Researcher: The target is chemotaxis protein CheY from Sandaracinus amylolyticus.

Target sequence: MSSSPSVSPLRVLLVDDDDASVYTYARLLRGAGLDVVACRSATEARAHAEREHFDVVVVDYWMPEMNGAQLLASVRATLGPRTPPFLLVTAMAAPIPAVQRARFAAVLEKPFSFSSLRRAIAMLTAGDELVRS

Starting binder sequence: SKEEDKKLRKILEKAYKKAKKKAEKEGKEELKKKIEKSYKYFSAKDTVDNDFLDFLIFLLHYIQ

Predicted structure:
């Protein structure tokens, strides 16, 4: 473990109303050293996003009451420029309007592997623009 | 932890039963055989590792 304060675990907000999925993803991400807050509802996720810093939000699109795009819009309305990147995970990206998909920092369509999920999170949190100067 | 592993194994068993049934219903015999072989391997494995969890994710995606 580095003694330098410049290295800390990435903090992930994980949102999916399917209990099996959220439990499985959380176990995988925590095993990779990520600090995960797992939510089964968009309302719960919004509350966390407004009170805590997150490096990335991983959100399923198809949720009751509030879909993933609505959650993103709601968080952005409160946090503005402080809104963390949202990684959309979805079984079906095609029915999602292109305008809504474009608001997400990235889209990961099911089926995906754990390595794909980790890679997507790493890309969104690595500060890619900082590497390319 | 042991408790998390027990829950994940229950999740795997439920997902397997649904996936097998779906593959049968859709007439996907080769997929069904792969699912059965993988389940036999992972259900007998002592550890819940990343390969176990990747198989579980595959099943969860398939049955959704």
């Amino acid at each position: 473990m580095s003694s330098s304060p410049s290295v800390s675990p990435l903090r992930v907000l994980l949102v999916d109303d399917d209990d099996a999925s959220v439990y499985t993803y959380a176990r995988l991400l925590r095993g990779a050293g990520l600090d995960v807050v797992a939510c089964r509802s968009a309302t719960e996720a919004r509350a966390h996003a407004e009170r805590e810093h997150f490096d990335v939000v991983v959100v399923d699109y198809w949720m009751p009451e509030m879909n993933g795009a609505q959650l993103l819009a709601s968080v952005r309305a409160t946090l503005g420029p402080r809104t963390p990147p949202f990684l959309l995970v979805t079984a079906m990206a095609a029915p999602i309007p292109a305008v809504q998909r474009a608001r997400f920092a990235a889209v990961l369509e099911k089926p995906f592997s754990f390595s794909s999920l980790r890679r997507a999170i790493a890309m969104l949190t690595a500060g890619d623009e900082l590497v390319r100067s | 932890s042991k408790e998390e592993d027990k829950k994940l194994r229950k999740i795997l068993e439920k997902a397997y039963k649904k996936a097998k049934k779906k593959a049968e219903k859709e007439g996907k015999e080769e997929l069904k055989k792969k699912i059965e072989k993988s389940y036999k391997y992972f259900s007998a494995k002592d550890t819940v590792d990343n390969d176990f969890l990747d198989f579980l994710i595959f099943l969860l995606h398939y049955i959704q």

All structures and binding effects here are computed predictions, not measurements.

With the starting binder as the reference, how would E4D, L53E and L56G fare?

Modeller: Likely far worse, with no reliable binding pose. In the reference, binder L53 lies against the target's R27 and L28, and L56 against its T24. Adding a charge and removing a side chain plausibly spoils this nonpolar patch, though E4D also shortens an acid paired with target R27.

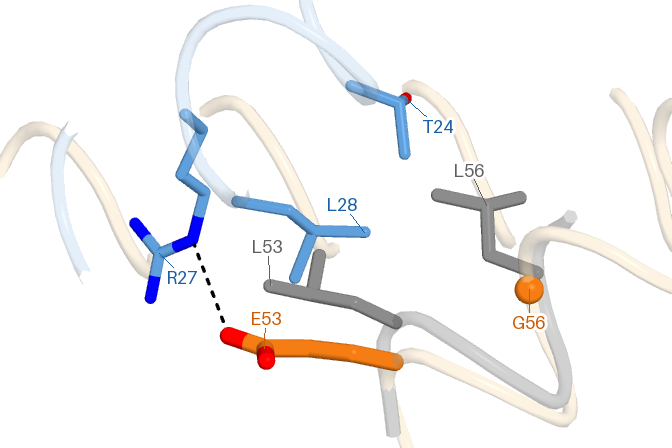
L53E and L56G near target T24, R27 and L28, with old side chains gray, new ones orange and target residues blue. In every panel, a dashed line is a polar contact in that particular model; the description keeps to bonds found in a majority of the models.

Researcher: How does binding shift with V48Q, N50W and L53V?

Modeller: Sharply downward, in the prediction. The binder's loop loses its backbone hydrogen bond from position 48 to target R27. W50 and V53 both reach target F114, but V53 lets go of R27. The new packing may not repay what is lost there.

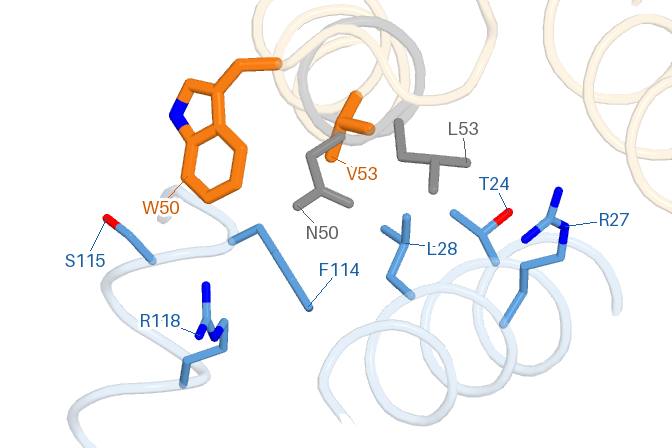
L53V and N50W near target R27, L28 and F114.

Researcher: Do E4R, I11L and L60M make a better or a worse binder?

Modeller: A much worse one is predicted, without a dependable pose. E4R turns a salt bridge partner of target R27 into a like charge. The other mutations reshape side chains resting on target A20, so repulsion is only one possible cause.

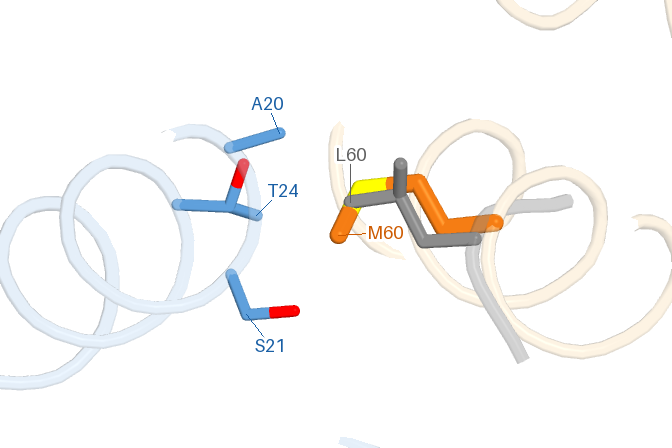
L60M near target A20, S21 and T24.

Researcher: Were the binder to carry K7F, L8Y and V48Y, how would it fare?

Modeller: Likely far worse than the reference, and its placement is uncertain. K7F removes a salt bridge to target D19, while L8Y puts a large ring where leucine fits against target Y23, T24 and R27. Crowding is plausible, but no single mutation can be blamed.

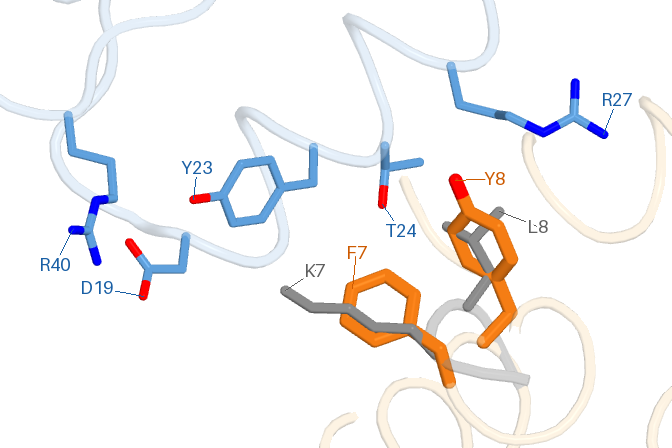
L8Y and K7F near target D19, Y23, T24 and R27.

Researcher: Does binding shift with I11F?

Modeller: It is predicted to shift upward, and this becomes the reference. In the binder's first helix, phenylalanine keeps isoleucine's contacts with target A20 and Y23 and extends to D19. The broader ring probably covers this surface more fully. Elsewhere, binder K7 gains a hydrogen bond to target Y23, while Q64 loses one to target S21.

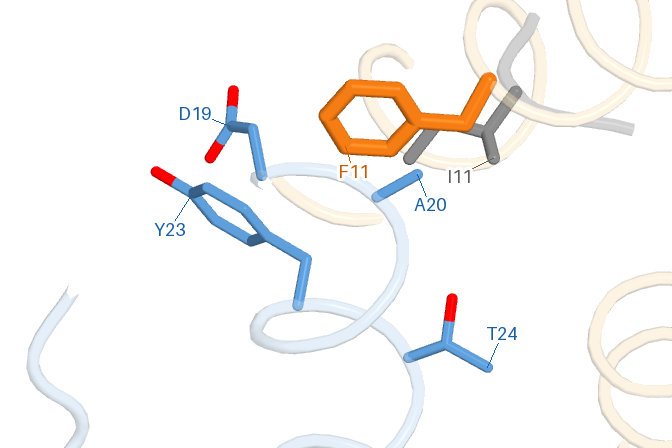
I11F near target D19, A20 and Y23.

Researcher: Is the binder better or worse with V48Q, I57N and L60R?

Modeller: Much worse, by prediction, with no trustworthy pose. In the binder's third helix, I57 covers target T24, Y25 and L28, and L60 covers A20. Polar or charged replacements would be costly to bury there, although V48Q may contribute too.

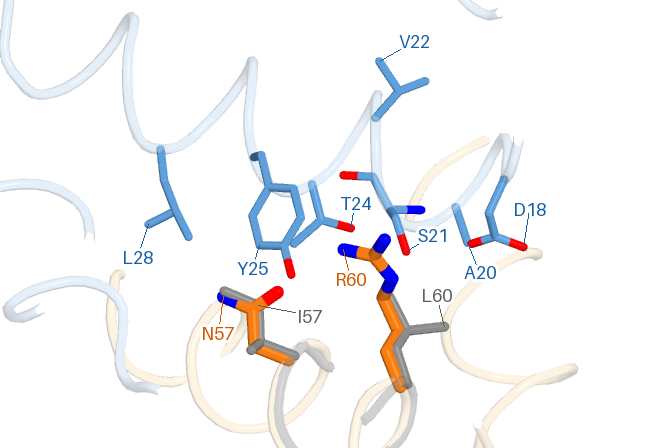
I57N and L60R, overlaid on the earlier pose, near target A20, T24, Y25 and L28.

Researcher: How would a variant with E4A, I57A and H61A fare?

Modeller: Likely far worse than the reference. Binder A57 keeps only target Y25, losing T24 and L28. A61 still touches target K110 and P111 but loses F112 and the hydrogen bond to Y25, and A4 only grazes the target. The alanines seem to leave the interface underfilled.

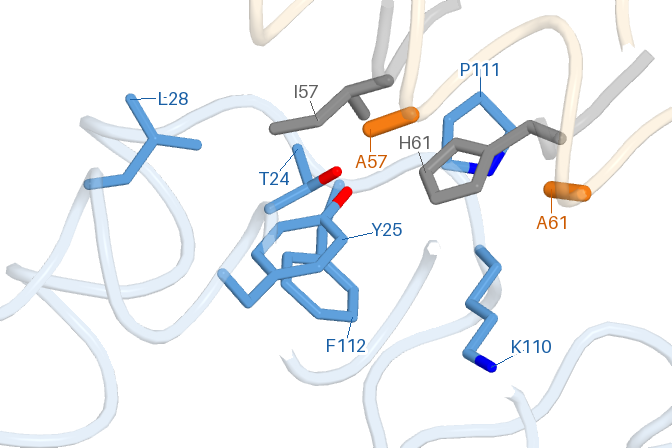
H61A and I57A near target T24, Y25, L28, K110, P111 and F112.

Researcher: What shift comes with E4D, L53A and L56M?

Modeller: Essentially none is predicted, so the reference stays. Binder A53 gives up target T24 and R27 but touches L28 and F114, while the longer M56 spans T24 and L28. Methionine may compensate for the smaller neighbour. D4 only brushes target Y23.

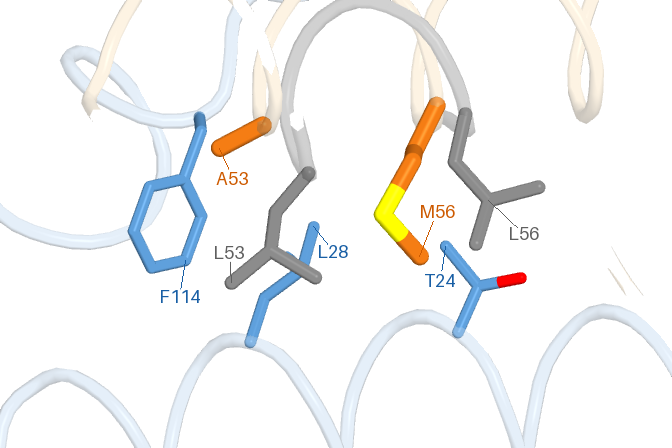
L53A and L56M near target T24, L28 and F114, with the old binder overlaid on the new pose.

Researcher: Better or worse with E4D, N50Q and H61Q?

Modeller: Neither; predicted binding stays comparable, and the mutations are not kept. Binder Q61 preserves the hydrogen bond to target Y25 and adds one to the F112 backbone, perhaps offsetting the ring's lost packing on P111 and F112. D4 hydrogen bonds to target Y23, while Q50 loosens its contact with target L28.

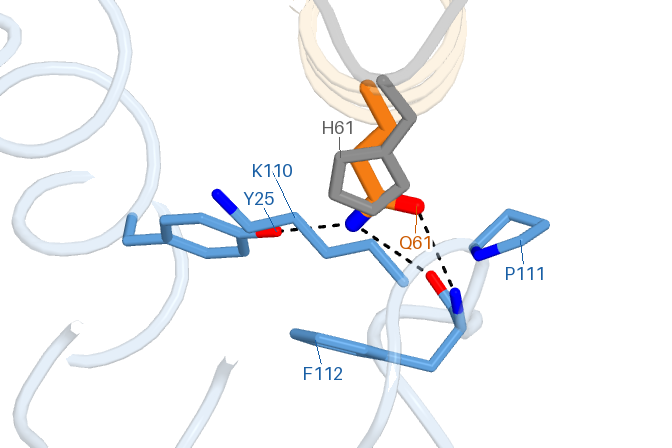
H61Q near target Y25, K110, P111 and F112.

Researcher: Were the binder to carry Q64E, how would it fare?

Modeller: Likely on par with the reference, which stays. The binder's terminal residue trades a hydrogen bond with target K110 for a salt bridge, but also sits near the target's acidic D60. Attraction and repulsion may cancel.

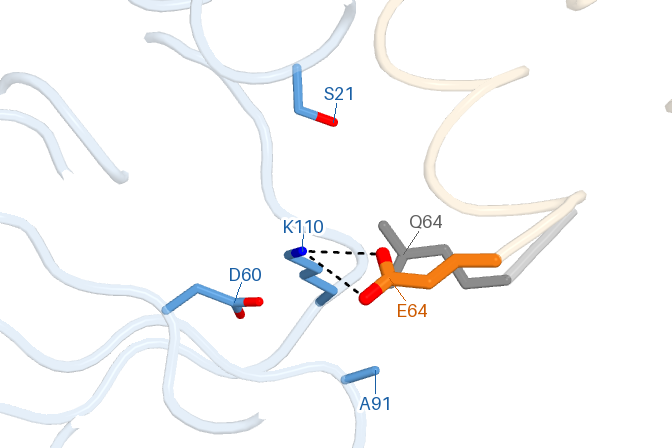
Q64E near target D60 and K110.

Researcher: How does binding shift with D5E, V48Q and Q64M?

Modeller: Steeply downward, as modelled, leaving no reliable pose. Methionine cannot replace binder Q64's side-chain hydrogen bond to target K110, and the other mutations alter two partners of target R27. Every step containing V48Q has fared badly, but it never appears alone.

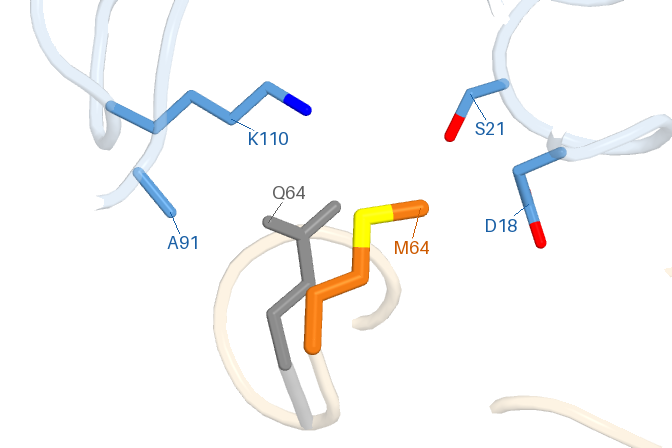
Q64M near target S21 and K110.

Researcher: Do K7R, D54E and H61Q make it better or worse?

Modeller: A better binder is predicted, and all three enter the reference. Binder D54 only skims target F114, whereas the longer E54 lies against both L28 and F114. R7 keeps packing on target Y23 without lysine's hydrogen bond, and Q61 again bonds to target Y25 and the F112 backbone. The added reach at 54 is a plausible source of the gain, but it is not isolated.

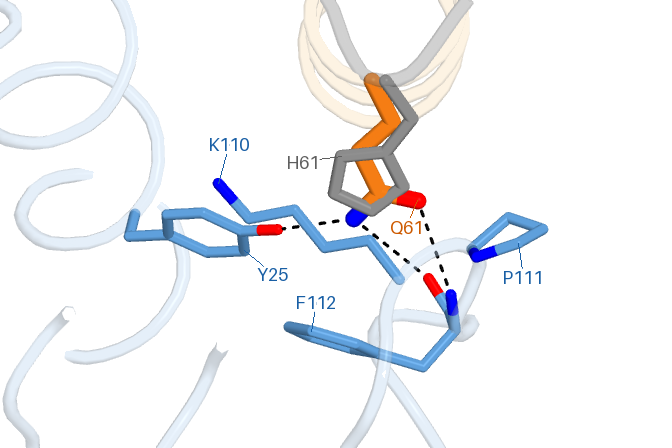
H61Q near target Y25, K110, P111 and F112.

Researcher: How would S43K, L56V and Q61H fare?

Modeller: Likely better than the reference, so they are carried forward. Restored H61 keeps the hydrogen bond to target Y25 and regains packing on P111 and F112, giving up the backbone bond. Binder V56 still touches target T24, L60 now reaches target S21, and position 43 makes no lasting contact either way. Since glutamine also features in a predicted gain, histidine alone cannot take the credit.

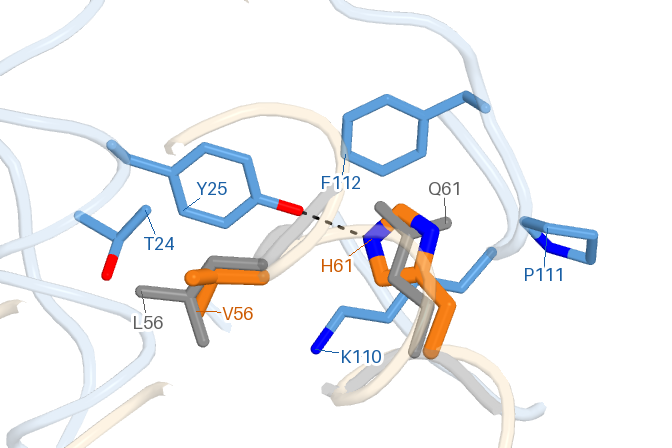
Q61H and L56V near target T24, Y25, K110, P111 and F112.

Researcher: Does L53D shift binding?

Modeller: Far downward, in the prediction. Aspartate loses leucine's contacts with target T24 and R27 and sits against the nonpolar L28 and F114. Binder E4 also loses its salt bridge to target R27, and new hydrogen bonds from E54 to the target's backbone do not rescue it. Alanine was tolerated alongside M56, so burying a charge is probably a bigger problem than losing bulk.

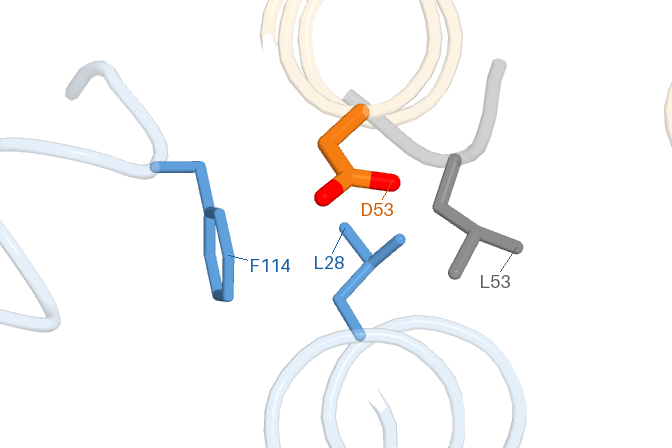
L53D near target L28 and F114, with the old binder overlaid on the new pose.

Researcher: Better or worse with E4M?

Modeller: Much worse is the expectation. Methionine packs on target Y23 but forfeits the salt bridge and packing with R27. Variants with aspartate here held level in two steps, which suggests that the negative charge matters more than the exact length.

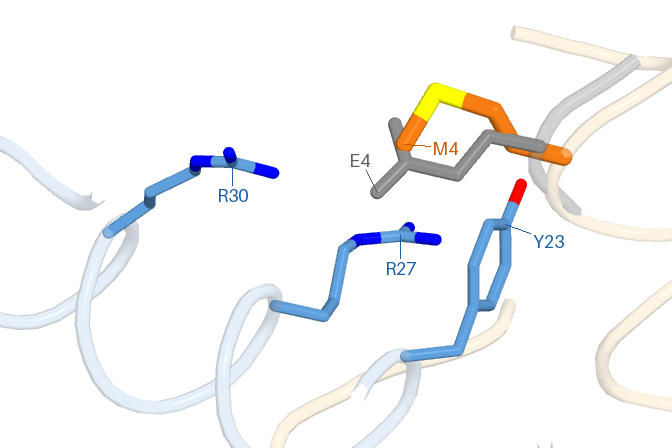
E4M near target Y23 and R27.

Researcher: Were the binder to carry I57Y, how would it fare?

Modeller: Likely far worse than the reference, with no credible pose. Binder I57 sits against target T24 and Y25 in the middle of the interface. A long, rigid ring with a hydroxyl probably cannot fit that space.

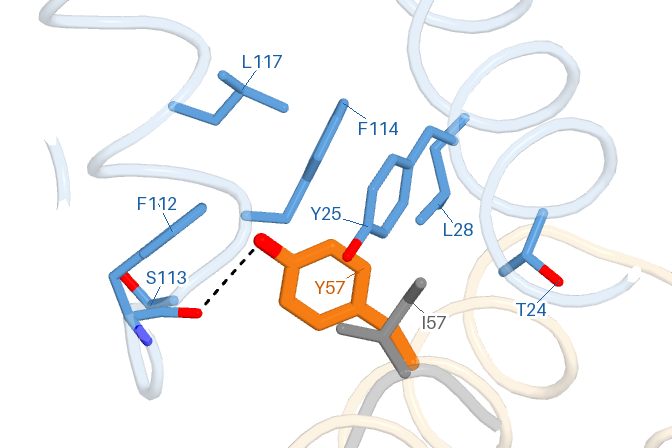
I57Y near target T24, Y25, L28 and F114.

Researcher: How does binding shift with L53F, E54Y and I57L?

Modeller: Strongly downward, as computed, and the pose becomes uncertain. These binder positions together cover target T24, Y25, R27, L28 and F114. Two added rings and a differently branched chain may overcrowd the patch, though their effects cannot be separated.

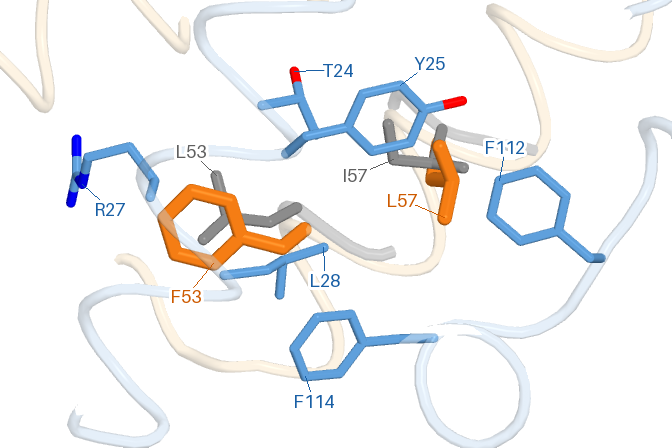
L53F and I57L near target T24, Y25, R27, L28 and F114.

Researcher: Do E4R, L8M and E54D give a better or a worse binder?

Modeller: A far worse one is predicted. Binder R4 loses the salt bridge to target R27, and the shorter D54 hardly reaches target L28 and F114. M8 adds contact with target Y23 and R7 pairs with target D19, apparently too little to compensate. The result fits a preference for an acid at 4.

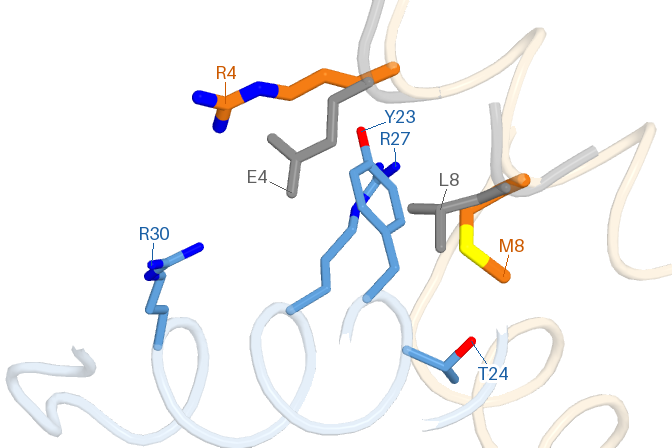
L8M and E4R near target Y23, T24 and R27.

Researcher: How would L8Y, F11L and H61L fare?

Modeller: Likely far worse than the reference, without a dependable pose. F11L removes the ring covering target D19, A20 and Y23, H61L cannot keep the hydrogen bond to target Y25, and L8Y adds bulk beside target T24 and R27. Any of these could contribute.

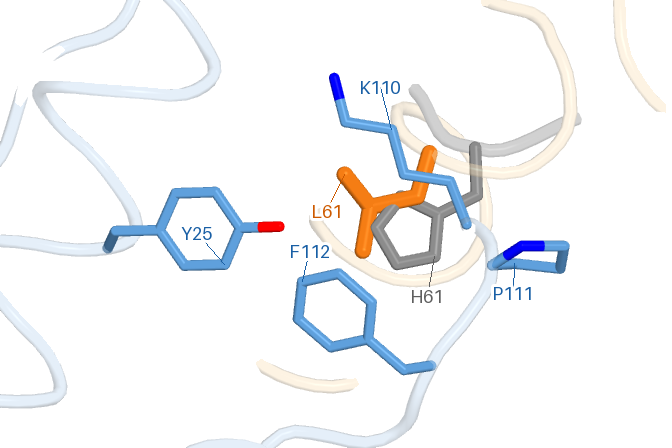
H61L near target Y25, K110, P111 and F112.

Researcher: Which design comes out best overall?

Modeller: The one carrying K7R, I11F, S43K, D54E and L56V, with H61 restored. It is predicted to bind far better than the start, with a confidently modelled interface.

Final sequence: SKEEDKRLRKFLEKAYKKAKKKAEKEGKEELKKKIEKSYKYFKAKDTVDNDFLEFVIFLLHYIQ

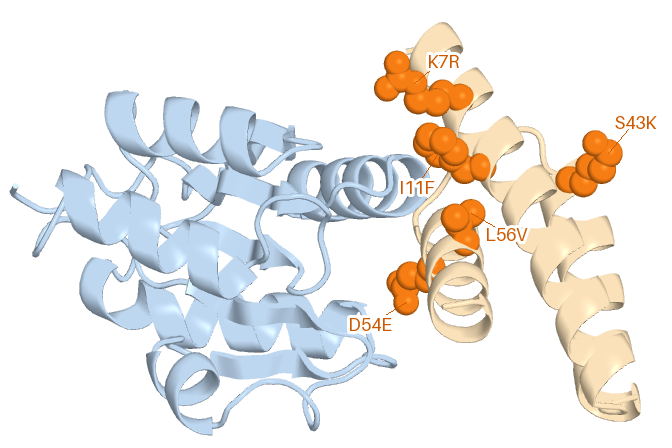
The final complex, with the target pale blue, the binder pale orange and side chains that differ from the start as orange spheres.

Researcher: What does this target want from a binder?

Modeller: The predictions favor two binder helices packed against the target helix running from D19 to L28. On the binder's first helix, they favor an acid at 4, joining D5 beside target R27, leucine at 8, and phenylalanine at 11 over target D19, A20 and Y23. F11 is the only gain traced to a single mutation.

On the third helix, they favor moderately sized nonpolar side chains at 53, 56, 57 and 60, with glutamate at 54 reaching target L28 and F114. Position 61 suits histidine or glutamine, either of which hydrogen bonds to target Y25, and 64 accepts glutamine or glutamate facing target K110.

The clearest things to avoid are aspartate at 53, tyrosine at 57 and losing the acid at 4. Replacing V48 or L60, or putting tyrosine at 8, also looks unfavorable, though that evidence comes only from combined mutations.